# A nanobody against integration host factor subunit alpha

The target is the alpha subunit of integration host factor, a bacterial protein that bends DNA.

Target sequence: MSEKTLTRMDLSEAVFREVGLSRNESAQLVETVLQHMSDALVRGETVKISSFGTFSVRDKTSRMGRNPKTGEEVPISPRRVLSFRPSHLMKDRVAERNAK

The binder is a nanobody of 125 residues, numbered sequentially along its chain rather than by an antibody scheme.

Starting design: QVQLVESGGGVVQPGRSLRLSCAASGSVSIILMMGWYRQAPGKQRELVASILPRNGGTNYADSVKGRFTISRDNSKNTMYLQMNSLKPEDTAVYYCYAIALRSGSTLDIELYKYWGQGTQVTVSS

Folding the sequences together gives this model.
Amino acid sequence: MSEKTLTRMDLSEAVFREVGLSRNESAQLVETVLQHMSDALVRGETVKISSFGTFSVRDKTSRMGRNPKTGEEVPISPRRVLSFRPSHLMKDRVAERNAK
Amino acid sequence: QVQLVESGGGVVQPGRSLRLSCAASGSVSIILMMGWYRQAPGKQRELVASILPRNGGTNYADSVKGRFTISRDNSKNTMYLQMNSLKPEDTAVYYCYAIALRSGSTLDIELYKYWGQGTQVTVSS
């Protein structure tokens, strides 16, 4: 049974084989695509990959919690949450029992 | 949509230099990579050099390393290829290319490859 995790290097190799760029070009292309996606998400923008899914960022607001030992109210600071929503096609492909 | 216009080709003697330019214009997506391919008569199109606008990273074909330099003017969306010590083997049509993606508040990851019309470089006595 394989323990293989798909990595950035595996994506670069696929680009090399399928697109006809040199190995260095392929690695650089994968890198720059990932950096552009990261930059957009840091800005709070959505990243959509057709037939794959959508990455988005949501803000969670401040609220008050309670220390169970002392009874004191304590603020829970706001934070940003990154989420991924798969496309319908991706969900169907992953759910298929008879993977082709 | 990106449009690419090459200039700077011509006929030169061996050992001389030429500088090619490629200007990118249009409804601009993010340009991820730009570069030059060349095609000599009867041969397949081959990579000459490429550059990444974001960080300046470059690649060169082995046959041009040390002789050709690719660069970019960040302010004008223009890429250059300085071709020194030209040889008859460099004779080809040189094509500018770009790989771009759509940009905005929703970044749509679809890659588009664009080509220029080509500019002839001829190196002969």

The site on the target follows a helix from Asn24 to Ala40, takes in nearby Leu21, and extends to a strand formed by Val47, Lys48 and Ile49. The nanobody's CDR1 and CDR2 loops face the helix, while CDR3 also pairs with the strand through backbone hydrogen bonds. All structures and binding outcomes here are computed predictions, not measurements.

## CDR3 along the target's strand

What does proline in place of Thr106 do? This CDR3 threonine rests against the target's Thr46. Predicted affinity increases, and the variant becomes the running best. Proline keeps that contact and also reaches the target's Lys48. Elsewhere, the binder's Met33, Tyr37 and Leu52 gain contacts with the helix, while Ile30 and Leu32 each lose one. Proline restricts the backbone, so it may hold the loop in a shape suited to strand pairing.

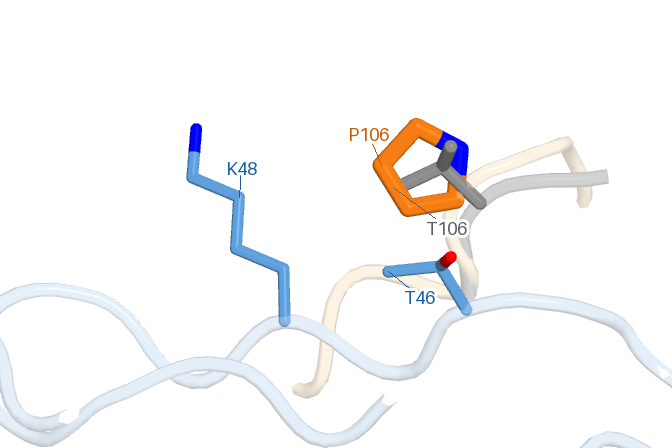
Proline in place of Thr106 beside Thr46 and Lys48, with the old side chain gray, the new one orange and target residues blue. Only one of the repeated predictions is pictured each time, with dashes for its possible hydrogen bonds; only those that persist from model to model count as bonds in the text.

How does the binder fare with aspartate in place of Ser50, serine in place of Ile99, phenylalanine in place of Leu107 and valine in place of Ile109? Ser50 grazes the target's Glu25 and Gln28, and Ile99 meets its Leu21 and Leu29. Leu107 lies against the target's His36, Ala40 and Val47, and Ile109 against its Met37, Val47 and Ile49; both also bond to the strand's backbone. Predicted affinity decreases sharply, with no reliable binding arrangement. Disturbed hydrophobic packing or a negative charge near Glu25 could be responsible, but the four substitutions cannot be separated.

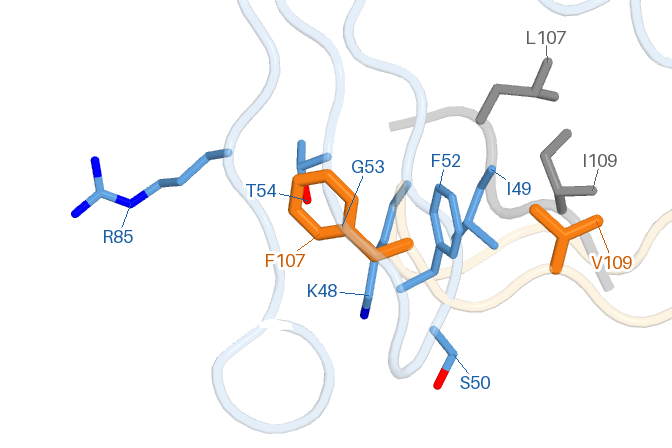
Phenylalanine in place of Leu107 and valine in place of Ile109 near target Lys48, Ile49 and Phe52, with the variant laid onto the earlier pose.

What about asparagine in place of Asp108? The aspartate only brushes the target's Lys48. Predicted affinity is essentially unchanged, and the substitution is not kept. Asparagine makes the same faint contact, suggesting that the negative charge contributes little. Elsewhere, the binder's Asn59 shifts its hydrogen bond from the target's Asn24 to Gln28, and Leu52 loses touch with the target's Thr32.

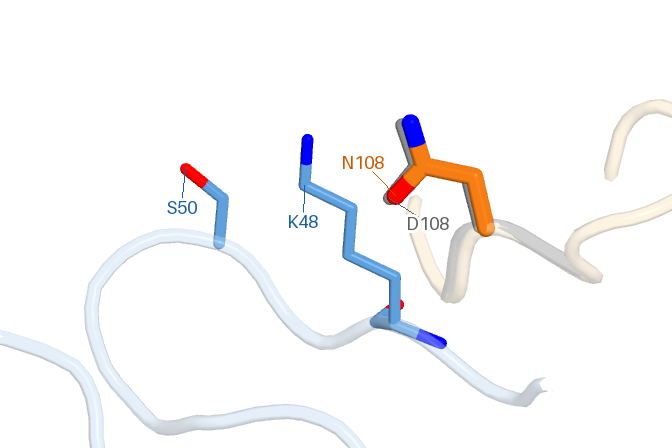
Asparagine in place of Asp108, with target Lys48 and Ser50.

## CDR1 and CDR2 against the helix

What happens with tyrosine in place of Leu32? This CDR1 leucine sits against the target's Leu29 and His36. There is a large decrease in predicted affinity, and the complex cannot be modelled with confidence. A rigid ring tipped with a hydroxyl probably fits this patch less well than a branched aliphatic side chain.

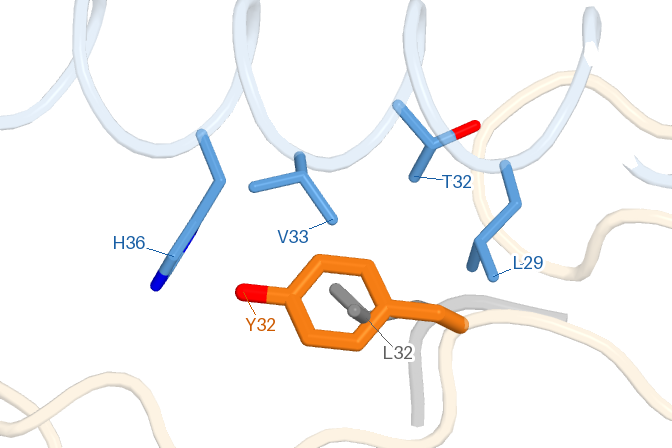
Tyrosine in place of Leu32, facing target Leu29, Thr32, Val33 and His36.

And with glycine in place of Leu32, together with phenylalanine in place of Asn59? Leu32 has the helix contacts just described, while Asn59 in CDR2 touches and hydrogen bonds to the target's Asn24. Predicted affinity decreases steeply, leaving the binder's position uncertain. Glycine offers no side chain for packing and phenylalanine cannot make that hydrogen bond, so either could contribute.

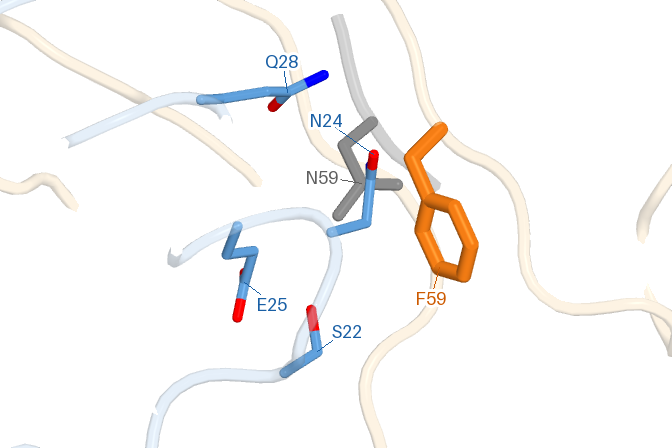
Phenylalanine in place of Asn59, near target Asn24, Glu25 and Gln28.

What comes of tyrosine in place of Arg54 and glutamine in place of Leu107? Arg54 in CDR2 forms a salt bridge with the target's Asp39, hydrogen bonds to its Gln35 and leans on its His36. Leu107 nestles against the target's His36, Ala40 and Val47. The pair greatly decreases predicted affinity, and no dependable complex emerges. It removes a positive charge and puts a polar group on a largely nonpolar surface, with the share of each unknown.

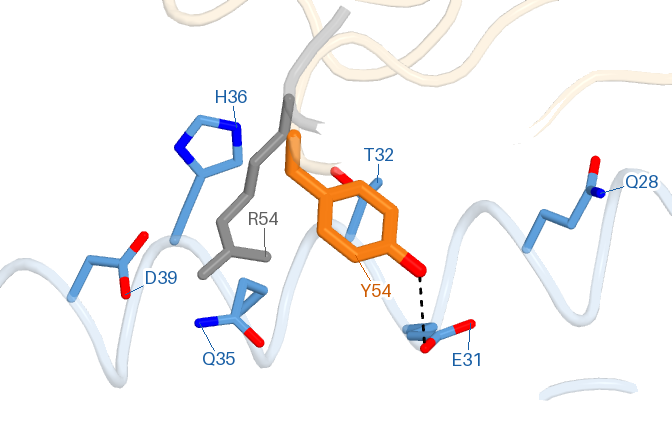
Tyrosine in place of Arg54, near target Gln35, His36 and Asp39.

How does threonine in place of Asn59 compare? The asparagine touches the target's Asn24 and hydrogen bonds to it. Predicted affinity holds about level, and the running best keeps asparagine. Threonine preserves both interactions, so either small polar side chain seems to serve.

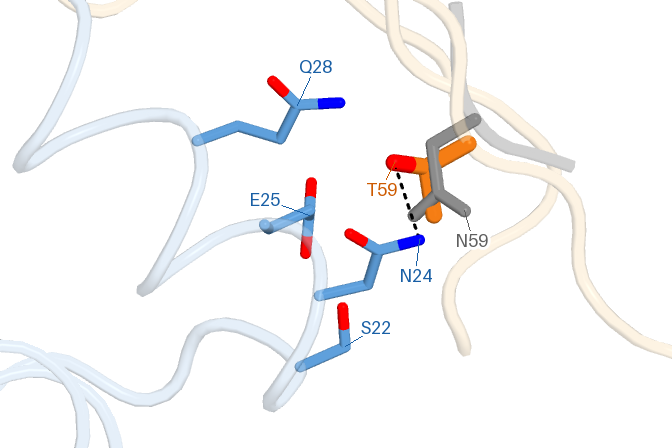
Threonine in place of Asn59, near target Ser22, Asn24 and Gln28.

What does glutamine in place of Arg54 do by itself? The arginine engages the target's Gln35, His36 and Asp39. Predicted affinity decreases markedly, and the binder finds no convincing placement. Glutamine can hydrogen bond but is shorter and uncharged, which suggests that arginine's reach and salt bridge matter.

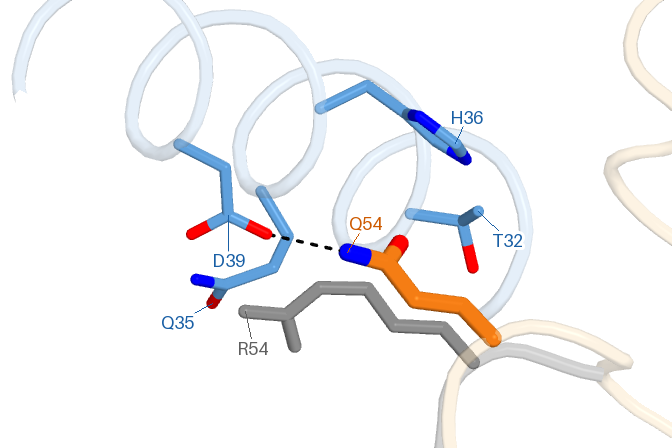
Glutamine in place of Arg54, with target Gln35, His36 and Asp39.

## The middle of the interface

What follows from aspartate in place of Tyr97 and asparagine in place of Ile109? Both are in CDR3: Tyr97 hydrogen bonds to the target's Glu25, and Ile109 lies among its Met37, Val47 and Ile49. Predicted affinity decreases by a wide margin, without a trustworthy model of the complex. Aspartate may repel Glu25, and asparagine is a poor match for three hydrophobic neighbours, but neither is tested alone.

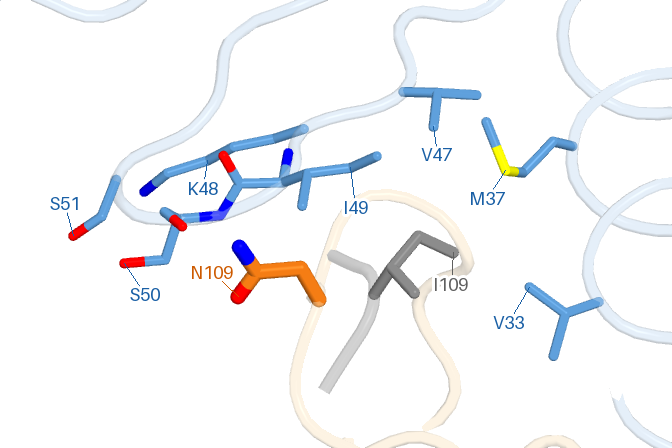
Asparagine in place of Ile109 near target Met37, Val47 and Ile49, with the variant laid onto the earlier pose.

What about threonine in place of Leu32? The leucine spans the target's Leu29 and His36. The decrease in predicted affinity is large, and the binding geometry is left unresolved. Since both a larger and a smaller side chain fare poorly as single substitutions, this spot appears to need leucine's combination of size, shape and hydrophobicity.

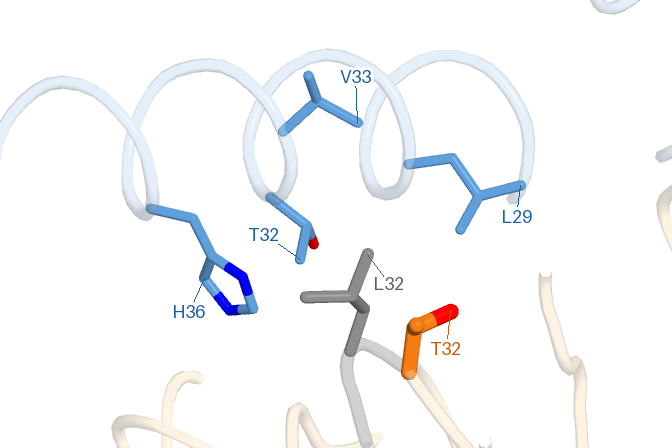
Threonine in place of Leu32, facing target Leu29, Val33 and His36.

## CDR2 and the edge of CDR3

What is the effect of valine in place of Leu52 with asparagine in place of Asp108? Leu52 in CDR2 contacts the target's Gln28 and Thr32, and Asp108 skims its Lys48. Predicted affinity increases, and both substitutions enter the running best. Because asparagine alone made no clear difference, valine is the likelier cause. The same target residues are touched as before, so the contacts do not explain the gain.

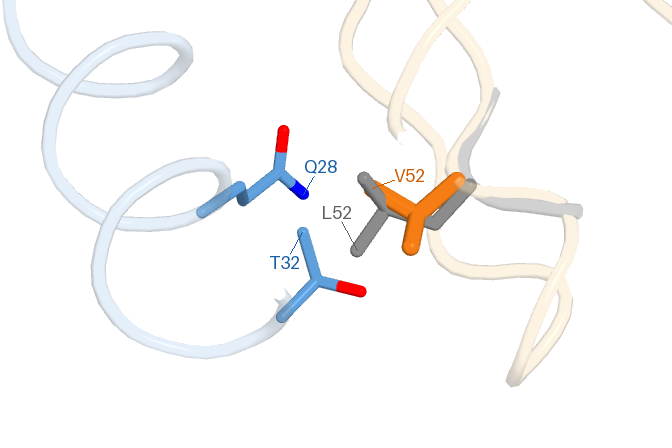
Valine in place of Leu52, beside target Gln28 and Thr32.

How does a variant fare with aspartate in place of Asn55, leucine in place of Gly57, asparagine in place of Ser105 and arginine in place of Asn108? The old residues make only glancing contact with the target's Gln35, Gln28, Glu45 and Lys48, respectively. The result is an increase in predicted affinity, and all four are carried forward. Asp55 and Leu57 remain peripheral. Asn105 now rests on the target's Glu45 and hydrogen bonds to the backbone of its Thr46, while Arg108 lies against its Lys48 despite their like charges. The added contacts may secure CDR3, though no single substitution can take the credit.

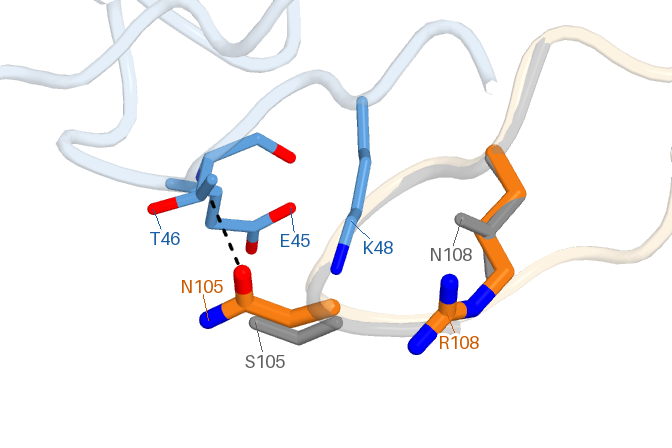
Asparagine in place of Ser105 and arginine in place of Asn108, with target Glu45, Thr46 and Lys48.

What does glutamine in place of Arg54 do in this running best? Arginine still holds the target's Gln35, His36 and Asp39. Predicted affinity again decreases sharply, with no credible docking arrangement. The substitutions gained since the earlier test apparently cannot make up for losing arginine's interactions.

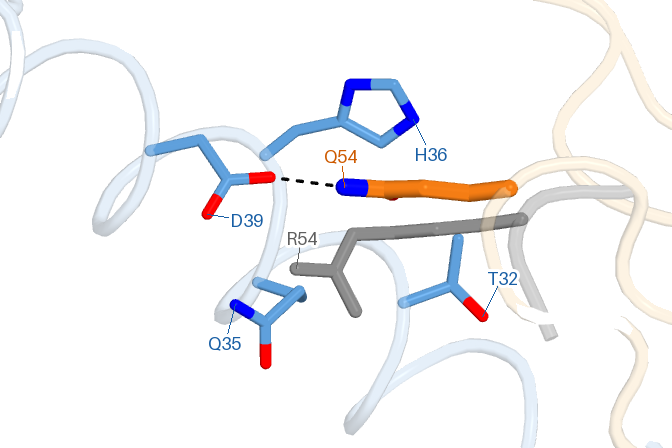
Glutamine in place of Arg54, near target Thr32, Gln35 and Asp39.

What happens with proline in place of Ser50 and arginine in place of Leu57? Ser50 now sits against the target's Glu25, while Leu57 hardly reaches its Gln28. Predicted affinity decreases heavily, and the binder has no well-defined position. Proline may distort the backbone at the base of CDR2, but an effect of arginine cannot be excluded.

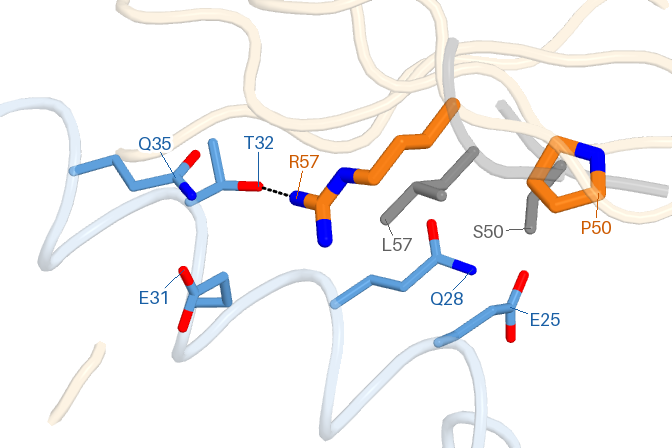
Arginine in place of Leu57 and proline in place of Ser50, near target Glu25, Gln28 and Glu31.

## Packing on the helix and strand

How do tyrosine in place of Leu32 and proline in place of Ser50 act together? Leu32 meets the target's Leu29 and His36, and Ser50 its Glu25. A large decrease in predicted affinity follows, with no reliable complex. Tyrosine alone had this effect on an earlier design, so the variant says little about proline.

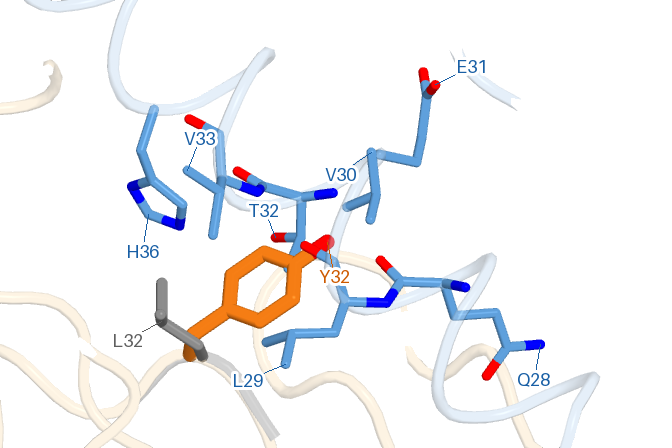
Tyrosine in place of Leu32 near target Leu29, Thr32 and His36, with the variant laid onto the earlier pose.

What comes of valine in place of Ile99 and glycine in place of Leu107? Ile99 covers the target's Leu21 and Leu29, while Leu107 touches its Ala40 and makes backbone hydrogen bonds with its Thr46 and Lys48. Predicted affinity decreases substantially. Valine keeps isoleucine's partners, but glycine loses the packing and both bonds, merely grazing the target's Lys48 and Ser50. The binder's Asn105 and Pro106 also let go of the target's Glu45 and Thr46, although its Lys113 gains the target's Val19. This pattern suggests that glycine loosens the strand pairing, though valine may play a part.

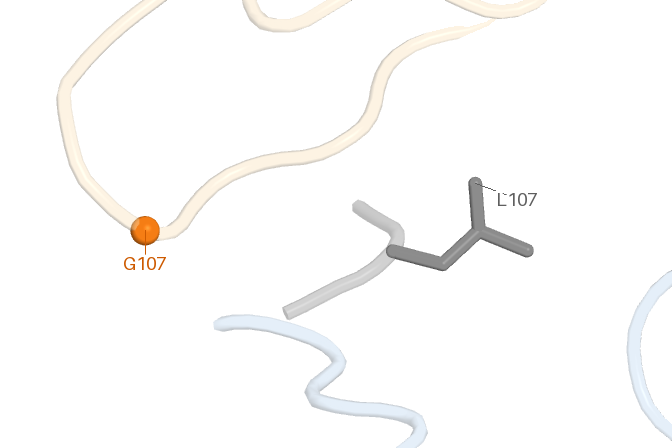
Glycine in place of Leu107, with the old binder laid onto the new pose and no target residue near enough to draw.

What about serine in place of Tyr97? The tyrosine lies against the target's Leu21 and hydrogen bonds to its Glu25. Predicted affinity decreases greatly, and the modelled complex is too uncertain to read. Serine retains a hydroxyl, but probably needs the missing ring both to reach Glu25 and to cover Leu21.

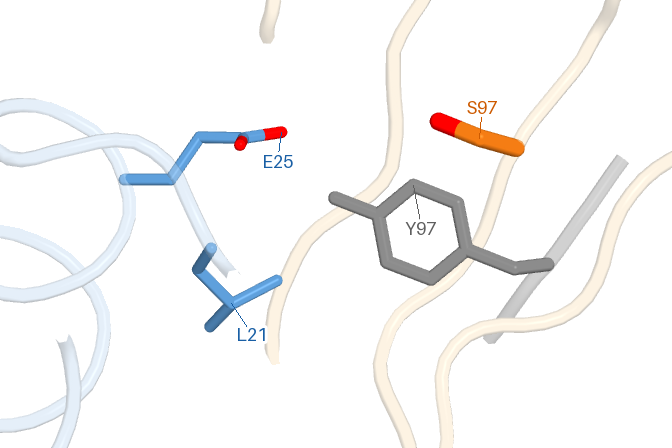
Serine in place of Tyr97, with target Leu21 and Glu25.

What results from isoleucine in place of Pro106, alanine in place of Leu107, valine in place of Arg108 and histidine in place of Leu111? These CDR3 residues contact the target's Thr46, Ala40, Lys48, and Leu29 with Val33, respectively, and Leu107 also bonds to the strand's backbone. Predicted affinity decreases steeply. Ile106 makes only faint contacts, Ala107 moves to the target's Ile49 and Ser50, and Val108 and His111 have no stable partner. The binder's Asn105 loses its contacts and Ile109 leaves the target's Met37. New contacts from the binder's Leu32, Ser50 and Lys113 do not compensate. CDR3 seems to slip along the strand, with no one substitution identifiable as the cause.

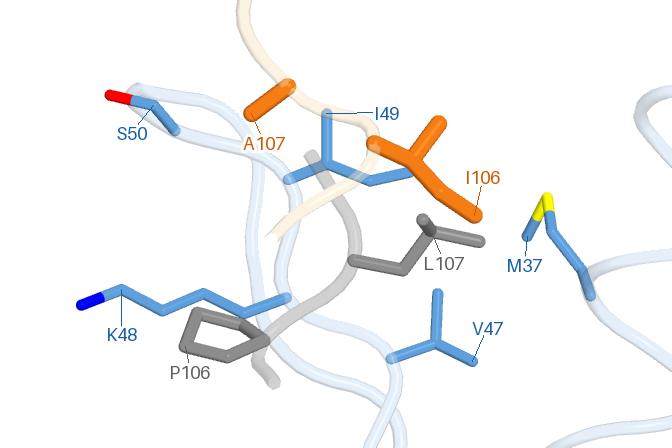
Alanine in place of Leu107 and isoleucine in place of Pro106 near target Val47, Lys48 and Ile49, with the old binder laid onto the new pose.

## What this target wants from a binder

The best design overall carries Val52, Asp55, Leu57, Asn105, Pro106 and Arg108. Its predicted affinity is far higher than that of the starting design, and its interface is modelled with confidence.

Final design: QVQLVESGGGVVQPGRSLRLSCAASGSVSIILMMGWYRQAPGKQRELVASIVPRDGLTNYADSVKGRFTISRDNSKNTMYLQMNSLKPEDTAVYYCYAIALRSGNPLRIELYKYWGQGTQVTVSS

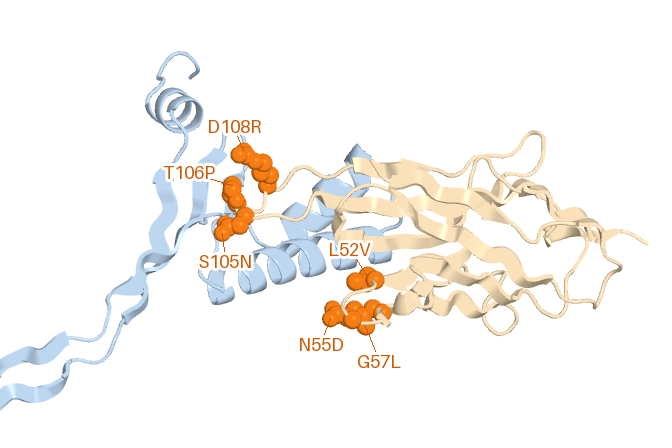
The whole final complex, with the target pale blue, the binder pale orange and side chains that differ from the start as orange spheres.

Along the helix, the predictions favor leucine at binder position 32 against the target's Leu29 and His36, arginine at 54 for its Gln35 and Asp39, and tyrosine at 97 for its Leu21 and Glu25. Single substitutions at each are predicted to be very costly. Compact valine appears to suit position 52, and either asparagine or threonine serves at 59.

In CDR3, the predictions favor proline at 106 and intact backbone pairing through Leu107 and Ile109. These two, with Ile99 and Leu111, supply aliphatic side chains to the target's nonpolar surface, although the evidence for each comes from combined substitutions. The peripheral binder positions 55, 57, 105 and 108 offer room for change.

The predictions argue against removing Arg54's charge, resizing Leu32, shortening Tyr97, and making the hydrophobic CDR3 residues small or polar. Less firmly, they also disfavor proline at binder position 50 and acidic side chains facing the target's Glu25.